# Mutations in a helical minibinder against ATPase P

The target is ATPase P from the Terrabacteria group, possibly a single domain of it: MIIEIPGYKTLDLDYLVLDYNGTIAVDGLIPPAIKERLLLLGDSFKIYVLTADTHGTAAAMCDGLPLEIMTFPSGSAMDEKLRILSSLGAKHCIAIGNGRNDVPMCQAAALSIAVMGTEGAYGKLLSECDVCTTSIADALDLLMLPKRLVATLRG

The starting design is a 67-residue minibinder: SPSERRERINELIRQLKLIAQLMVSIYKKLKTKGLSPEEQERLMIIFSALKKRQEKVIKELSEVESQ

This is the structural model for those sequences.
């Protein structure tokens, strides 16, 4: 998806990279309204969900969604999130997160969105991202309705 | 390969199951009293988009099976 943002950037986006806990999931659960959006966004993006969860809870919640779950050892989340995003080509990535360990991947991504949702957000992440929203639904809707994104970021 | 084809078929079937569950959930919400006209319209838009995706997934499944 190519998005021209006058006075800001021209984006050439292929990959949607999502943090799990605190971003798409609240208390380990993905709401139906978020699953609806992820299903529809699967037509436009290759979707990756990043989690340290090795017990299969994230996999069960994501069953039937057009996405890939990428896991990593706990305690190395910050470095691993950046490594995974960079391996896809950071210039073609959207990063969405809420936490301190999302800062490096959000700094590297072509487009970054901080979500100040129910579990909160790391305050300094907001200054590292292109956009912030008060819900994950609003963040995903910027991608489903990209005129909102252009209006927010244009000069 | 035959194993990649089977995995893709299984992925598509799981997507169809999820789409059906979400469409039923939306249908039930549309039957609820007290929906604003704006919420009713939004739910109908989402339902229509899910139905279009359902049709696309069914077409892809047919194409994979005919390989």
């Amino acid at each position: 998806m190519i998005i021209e943002i006058p006075g800001y950037k021209t984006l050439d986006l292929d990959y949607l990279v999502l943090d799990y806990n605190g971003t798409i999931a609240v208390d380990g659960l993905i709401p139906p309204a978020i699953k609806e959006r992820l299903l529809l966004l699967g037509d436009s993006f290759k979707i990756y969900v990043l989690t340290a969860d090795t017990h299969g809870t994230a996999a069960a919640m994501c069953d039937g969604l057009p996405l890939e779950i990428m896991t990593f050892p706990s305690g190395s989340a910050m470095d691993e999130k950046l490594r995974i995003l960079s391996s896809l080509g950071a210039k073609h990535c959207i990063a969405i997160g809420n936490g301190r360990n999302d800062v490096p991947m959000c700094q590297a991504a072509a487009l970054s969105i901080a979500v100040m949702g129910t579990e909160g957000a790391y305050g300094k992440l907001l200054s590292e991202c292109d956009v912030c929203t008060t819900s994950i639904a609003d963040a995903l809707d910027l991608l489903m309705l990209p005129k909102r994104l252009v209006a927010t970021l244009r000069g | 390969s035959p194993s990649e084809r089977r995995e893709r078929i299984n992925e598509l079937i799981r997507q169809l199951k999820l789409i059906a569950q979400l469409m039923v959930s939306i249908y039930k919400k549309l039957k609820t009293k007290g929906l604003s006209p704006e919420e009713q319209e939004r739910l109908m838009i989402i339902f229509s988009a899910l139905k279009k995706r359902q049709e696309k997934v069914i077409k892809e499944l047919s194409e994979v099976e005919s390989q």

The site combines a helical stretch of the target, including Pro32, Lys35, Glu36, Leu39, Leu40 and Asp43, with a loop running from Asp63 to Pro66. It presents a hydrophobic patch bordered by acidic side chains. All structures and binding effects described here are computed predictions, with no measurements behind them.

On the starting binder's first helix, Arg14 forms a salt bridge with target Asp63, and Gln15 lies against target Gly64. Binder Leu18 and Ile19 meet target Leu39, while Leu22 covers target Pro32, Lys35 and Glu36. On the second helix, Ile46 touches target Glu36, Ala49 touches target Leu40, and Arg53 and Lys56 pair with target Asp43. Binder Arg42 sits near the like-charged target Arg37.

Each variant is built on, and compared with, the best design so far, called the template. Mutated residues always belong to the binder.

## The periphery of the interface

The first variant changes lysine 17 to arginine in the first helix and glutamate 38 to aspartate in the second. Neither original residue has a steady contact with the target. Predicted binding is improved, and both mutations enter the template. The new side chains keep their predecessors' charges and make no lasting contact either, so the contacts do not explain the gain.

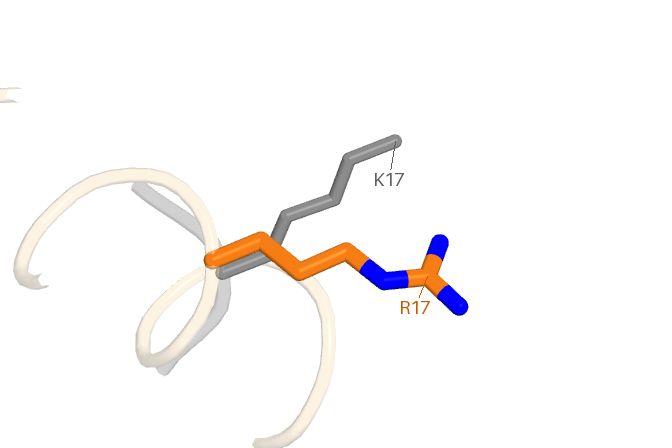
Lysine 17 to arginine, with the old side chain gray and the new one orange; target residues, blue in close-ups, are too distant to appear here. Here and below, any dashes link polar atoms that lie close in one sampled model; a bond that most other predictions lack is treated as absent in the text.

## Around target Leu39 and Asp43

In the second helix, leucine 50 to phenylalanine is paired with lysine 56 to leucine. Leu50 rests on target Leu39, and Lys56 forms a salt bridge with target Asp43. Predicted binding is greatly reduced, and the binder cannot be placed reliably on the target. The aromatic ring may crowd the hydrophobic patch, while leucine cannot replace a charge pair.

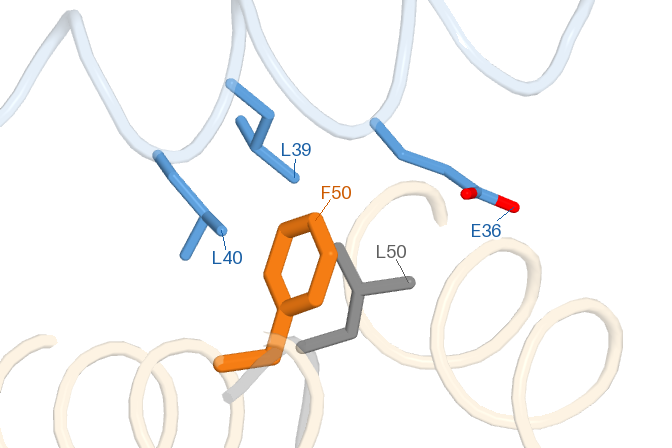
Leucine 50 to phenylalanine, with target Glu36, Leu39 and Leu40.

The next variant alters the first helix, changing glutamine 15 to methionine and serine 25 to methionine. In the template, Gln15 touches target Leu39 and Ser25 has no regular partner. The pair improves predicted binding and is carried forward. Met15 spans target Leu39 and Pro66, and Met25 reaches target Pro32. Elsewhere, binder Leu50 gains target Leu40, Arg53 shifts its packing from target Leu39 to Asp43, and Arg42 loses a salt bridge with target Asp141. Flexible nonpolar side chains plausibly suit the proline rings flanking the site, although neither mutation can be credited alone.

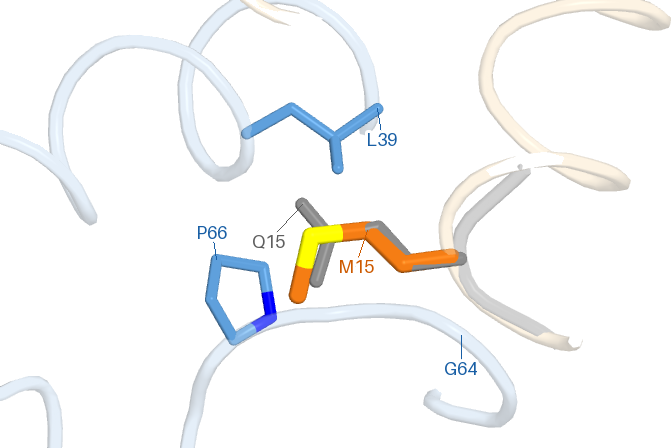
Glutamine 15 to methionine, with target Leu39, Gly64 and Pro66.

Leucine 18 to methionine is combined with methionine 25 to glutamate. Leu18 nestles among target Leu39, Gly64 and Leu65, and Met25 lies on target Pro32. Predicted binding is sharply reduced, with no dependable model of the complex. Branched leucine may fit the junction of helix and loop better than methionine does, and glutamate brings negative charge toward an already acidic surface.

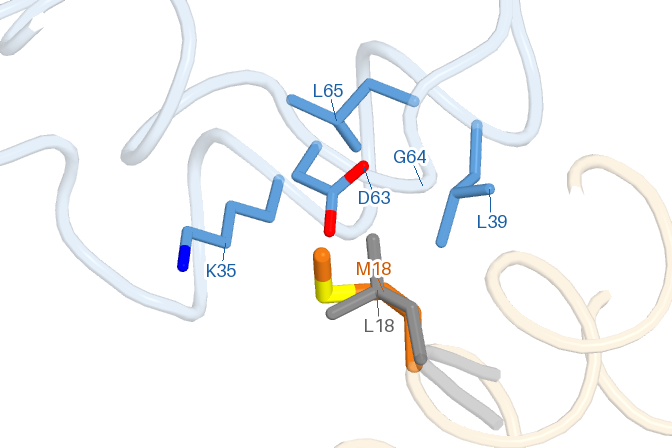
Leucine 18 to methionine, with target Lys35, Leu39 and loop residues Asp63 to Leu65.

Another variant changes leucine 22 to valine and arginine 53 to leucine. Leu22 contacts target Pro32, Lys35 and Glu36. Arg53 lies along target Asp43, forms a salt bridge with it and donates a hydrogen bond to the backbone of target Leu39. The result is a large reduction in predicted binding, and the binder's position becomes uncertain. Valine may be too short for the first helix's contacts, and leucine can make neither of arginine's polar interactions.

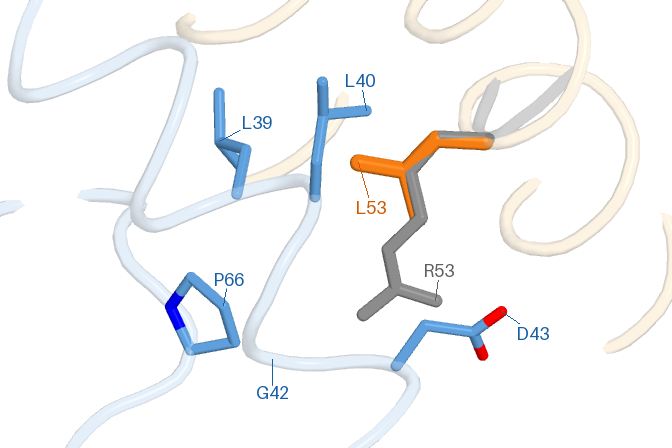
Arginine 53 to leucine, overlaid on the template's pose, with target Leu39, Leu40 and Asp43.

## The target loop and the Glu36–Leu40 face

Arginine 14 to lysine, at the salt bridge with target Asp63, comes with isoleucine 46 to tyrosine, at the contact with target Glu36. Predicted binding is strongly reduced, and no credible bound arrangement emerges. Lysine has a shorter reach and fewer hydrogen-bond donors than arginine, and tyrosine may be too bulky against the target helix. Either could be responsible.

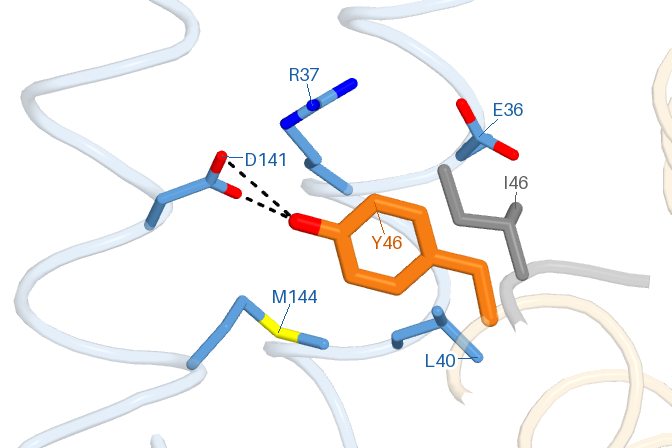
Isoleucine 46 to tyrosine, with target Glu36, Arg37, Leu40, Asp141 and Met144.

The following variant carries leucine 50 to valine and lysine 56 to glutamine. Leu50 now touches target Leu39 and Leu40, while Lys56 pairs with target Asp43. These mutations greatly reduce predicted binding and leave the complex poorly defined. Valine probably falls short of the target leucines, and glutamine, though polar, lacks the charge for a salt bridge.

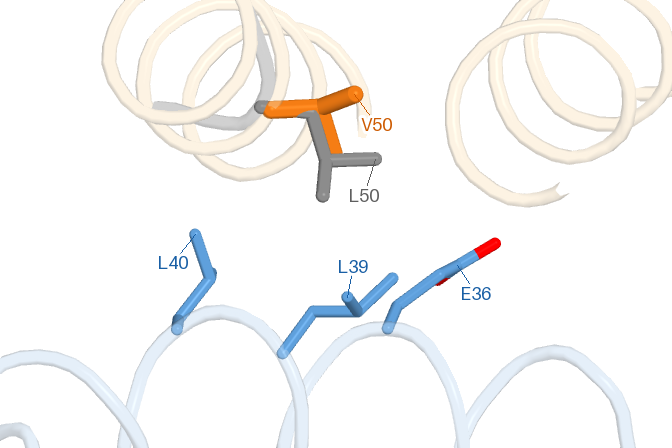
Leucine 50 to valine, overlaid on the template's pose, with target Glu36, Leu39 and Leu40.

Arginine 14 to lysine and leucine 50 to valine then appear together, altering the contact with target Asp63 and that with target Leu39 and Leu40. Predicted binding is again much reduced, without a trustworthy placement. Binder Ile46 and Lys56 are intact here, so two seemingly conservative mutations suffice for a large loss. Side-chain shape appears to matter beyond charge or hydrophobicity.

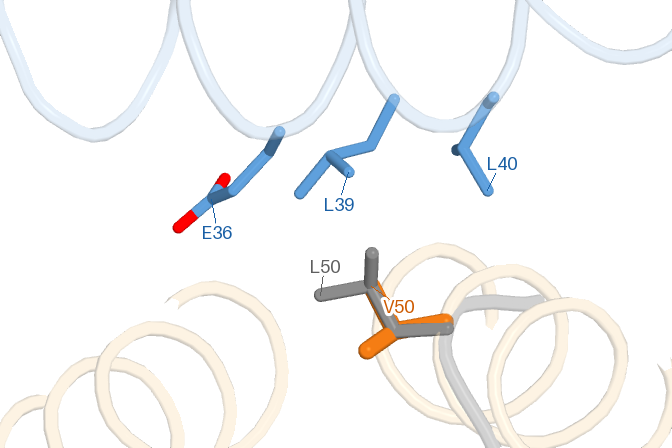
Leucine 50 to valine in this variant, superimposed on the template's pose beside target Glu36, Leu39 and Leu40.

Within the first helix, methionine 15 to leucine accompanies isoleucine 26 to asparagine. Met15 lies across target Leu39 and Pro66, and Ile26 leans on target Glu36. Predicted binding is heavily reduced, and the model settles on no clear orientation. Leucine may lack methionine's reach, while asparagine offers less nonpolar surface to the carbon chain of the target glutamate.

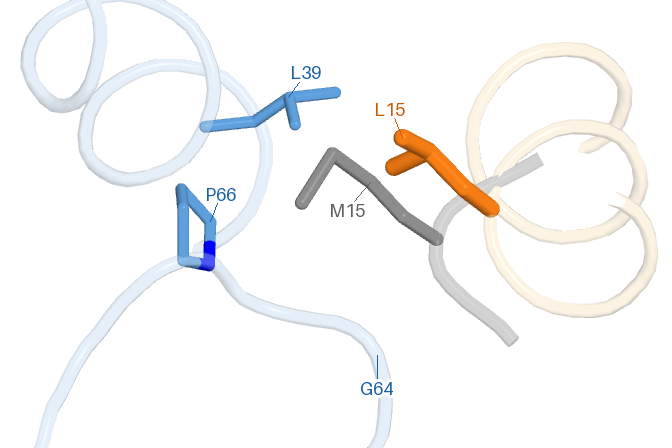
Methionine 15 to leucine, with target Leu39, Gly64 and Pro66.

## The edges of the site

One variant joins arginine 14 to lysine with arginine 42 to leucine. Arg14 pairs with target Asp63, whereas Arg42 has no stable contact in this template. Predicted binding is greatly reduced. Lys14 touches target Asp63 and keeps the salt bridge, Leu42 only grazes target Arg37 and Asp141, and binder Arg53 loses its hydrogen bond to the target Leu39 backbone. Every variant containing Lys14 fares badly, which suggests a preference for arginine, although that mutation is never tested alone.

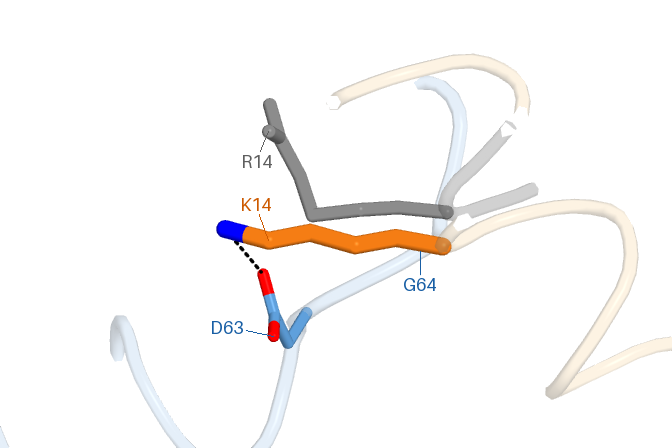
Arginine 14 to lysine, with target Asp63 and Gly64.

In the second helix, arginine 42 to glutamine is tested with alanine 49 to lysine. Of the original residues, only Ala49 makes steady contact, with target Leu40. A large reduction in predicted binding follows. Gln42 finds no partner, and Lys49 still touches target Leu40. A charge beside this hydrophobic residue may be costly, but the contacts alone do not account for the loss.

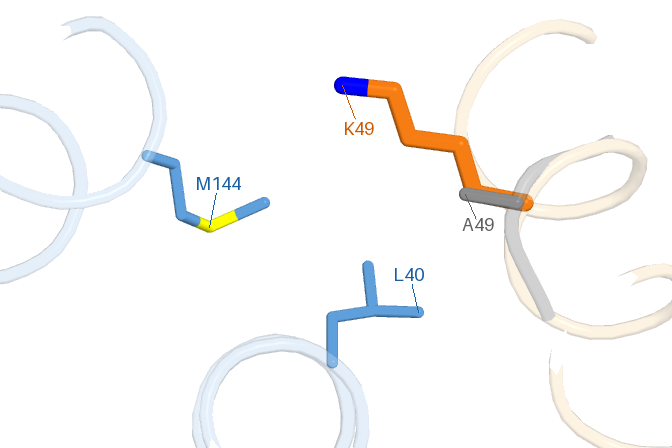
Alanine 49 to lysine, with target Leu40 and Met144.

Lysine 29 to glutamate in the first helix and glutamate 55 to alanine in the second replace residues with no persistent target contact. Predicted binding is essentially unchanged, and the template stays as it is. Glu29 lies near the like-charged target Glu36, and Ala55 remains out of contact. Any repulsion is presumably mild or offset by the other mutation.

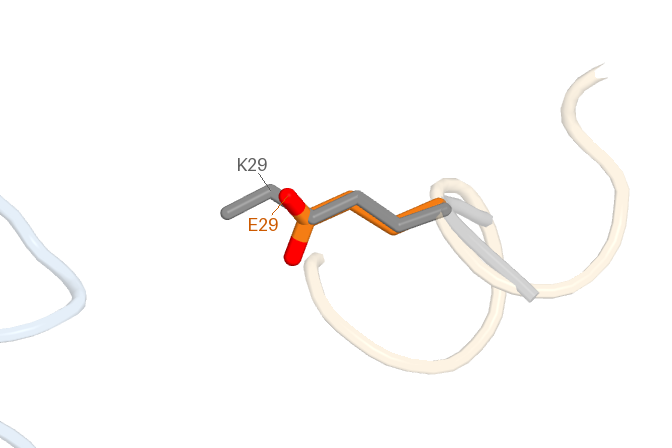
Lysine 29 to glutamate, with no target residue near enough to be drawn.

Next come phenylalanine 47 to histidine and alanine 49 to methionine, both in the second helix. Phe47 has no steady target partner, and Ala49 touches target Leu40. Predicted binding is improved, and this variant becomes the template. Met49 retains target Leu40 and extends to target Met144, while His47 stays off the interface. A long, uncharged side chain plausibly suits this hydrophobic edge better than alanine or lysine, though His47 may contribute indirectly.

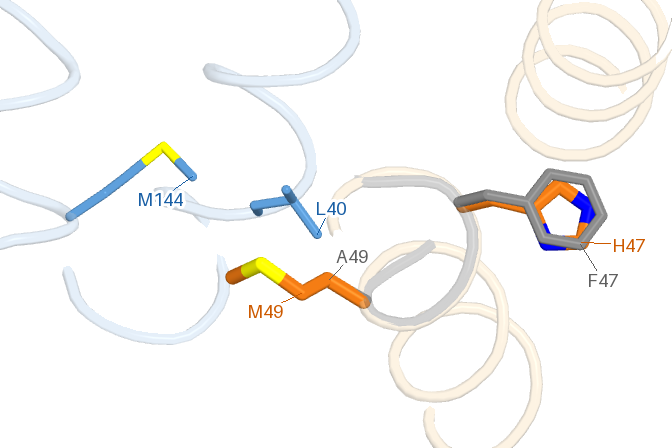
Alanine 49 to methionine and phenylalanine 47 to histidine, with target Leu40 and Met144.

## The acidic border and the central patch

Leucine 43 to glutamine is combined with lysine 56 to arginine. Binder Leu43 has no lasting target contact, and Lys56 pairs with target Asp43. Predicted binding is reduced. Arg56 preserves the salt bridge and Gln43 remains unengaged, but binder Leu50 loses a contact it makes with target Glu36 in this template. Either mutation may subtly shift how the second helix sits.

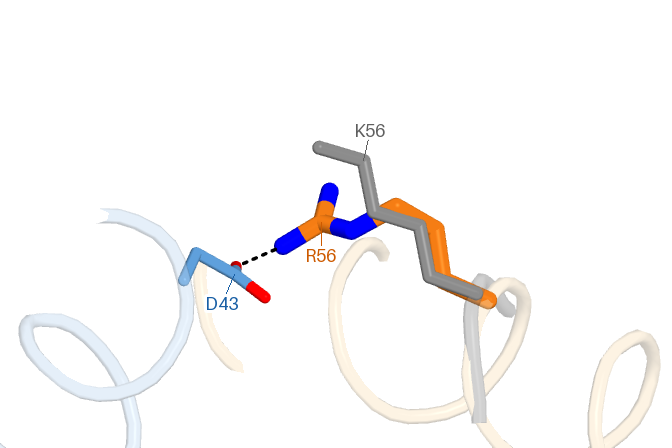
Lysine 56 to arginine, with target Asp43.

Methionine 15 to glutamine restores a starting residue and is paired with lysine 56 to phenylalanine. Met15 contacts target Leu39 and Pro66, and Lys56 bridges to target Asp43. Together they sharply reduce predicted binding. Gln15 touches only target Leu39, Phe56 has no steady contact, and binder Arg53 no longer packs against target Asp43. The lost proline contact and salt bridge probably both contribute.

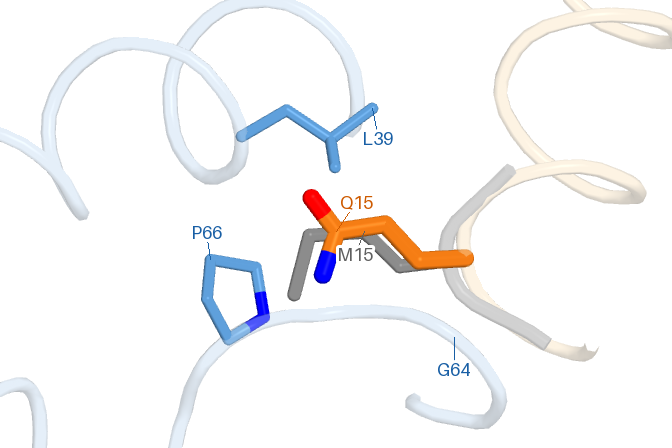
Methionine 15 to glutamine, with target Leu39, Gly64 and Pro66.

Methionine 15 to arginine and leucine 50 to glutamate introduce a charge on each helix. Met15 covers target Leu39 and Pro66, and Leu50 covers target Glu36, Leu39 and Leu40. Predicted binding is greatly reduced, and no reliable complex is obtained. Burying charged groups against the hydrophobic patch is likely unfavorable, and Glu50 may also repel target Glu36.

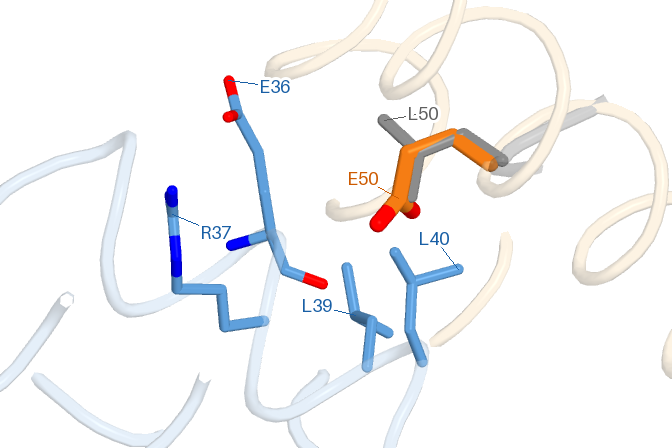
Leucine 50 to glutamate, overlaid on the template's pose, with target Glu36, Arg37, Leu39 and Leu40.

Isoleucine 26 to phenylalanine and isoleucine 46 to glutamate change residues that meet target Glu36 from different helices. The variant shows strongly reduced predicted binding, and its docking is uncertain. Glu46 would set one acid against another, while the ring of Phe26 may not fit the space that isoleucine occupies.

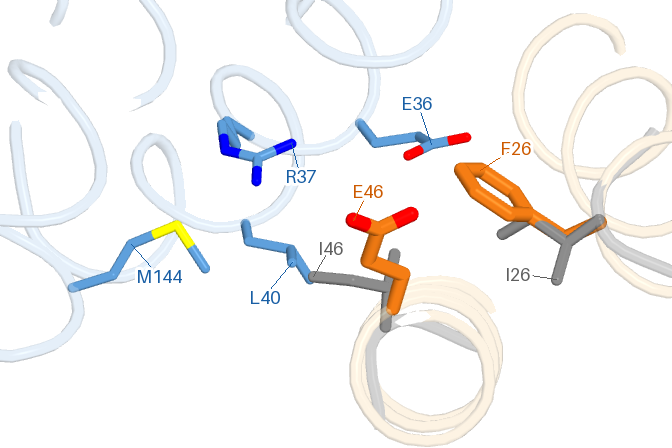
Isoleucine 46 to glutamate and isoleucine 26 to phenylalanine, overlaid on the template's pose, with target Glu36, Arg37, Leu40 and Met144.

Arginine 14 to tyrosine and lysine 56 to histidine replace salt-bridge partners of target Asp63 and Asp43, respectively. Predicted binding is reduced by a wide margin, with no well-defined binding mode. Tyrosine is neutral and histidine is shorter than lysine and mostly uncharged at neutral pH, so both charge pairs are probably lost.

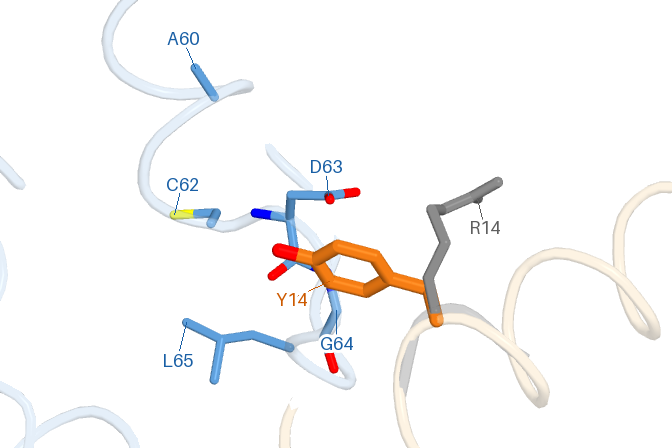
Arginine 14 to tyrosine, overlaid on the template's pose, with target Ala60 and Cys62 to Leu65.

## The complete interface

The best design overall is the template formed by adding His47 and Met49: SPSERRERINELIRMLRLIAQLMVMIYKKLKTKGLSPDEQERLMIIHSMLKKRQEKVIKELSEVESQ

It differs from the start at Met15, Arg17, Met25, Asp38, His47 and Met49. Its predicted binding is greatly improved over the starting design, and its interface is modelled with confidence.

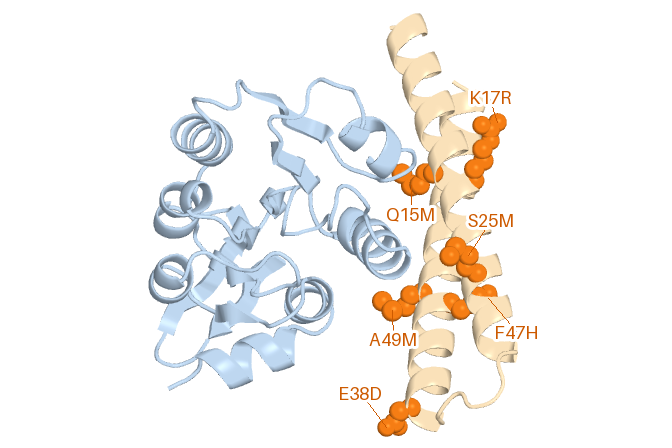
The final complex, with the target pale blue, the binder pale orange and the side chains that differ from the start as orange spheres.

The predictions favor a nonpolar binder face flanked by positive charges, although the paired mutations make each positional preference an inference. At the center, binder Leu18, Ile19 and Leu50 surround target Leu39, while the aliphatic Leu22, Ile26 and Ile46 lie against target Glu36. Methionines at binder positions 15, 25 and 49 extend this face to target Pro66, Pro32 and Met144, respectively. At the acidic border, the favored residues are arginine at binder position 14 for target Asp63, and arginine at 53 with lysine at 56 for target Asp43.

The predictions disfavor charges within the nonpolar face, aromatic or shorter replacements for its leucines and isoleucines, and neutral residues at the salt bridges. Even exchanges between arginine and lysine at those bridges occur only in variants with reduced predicted binding, so the favored binder matches this site in side-chain length and shape as well as in charge.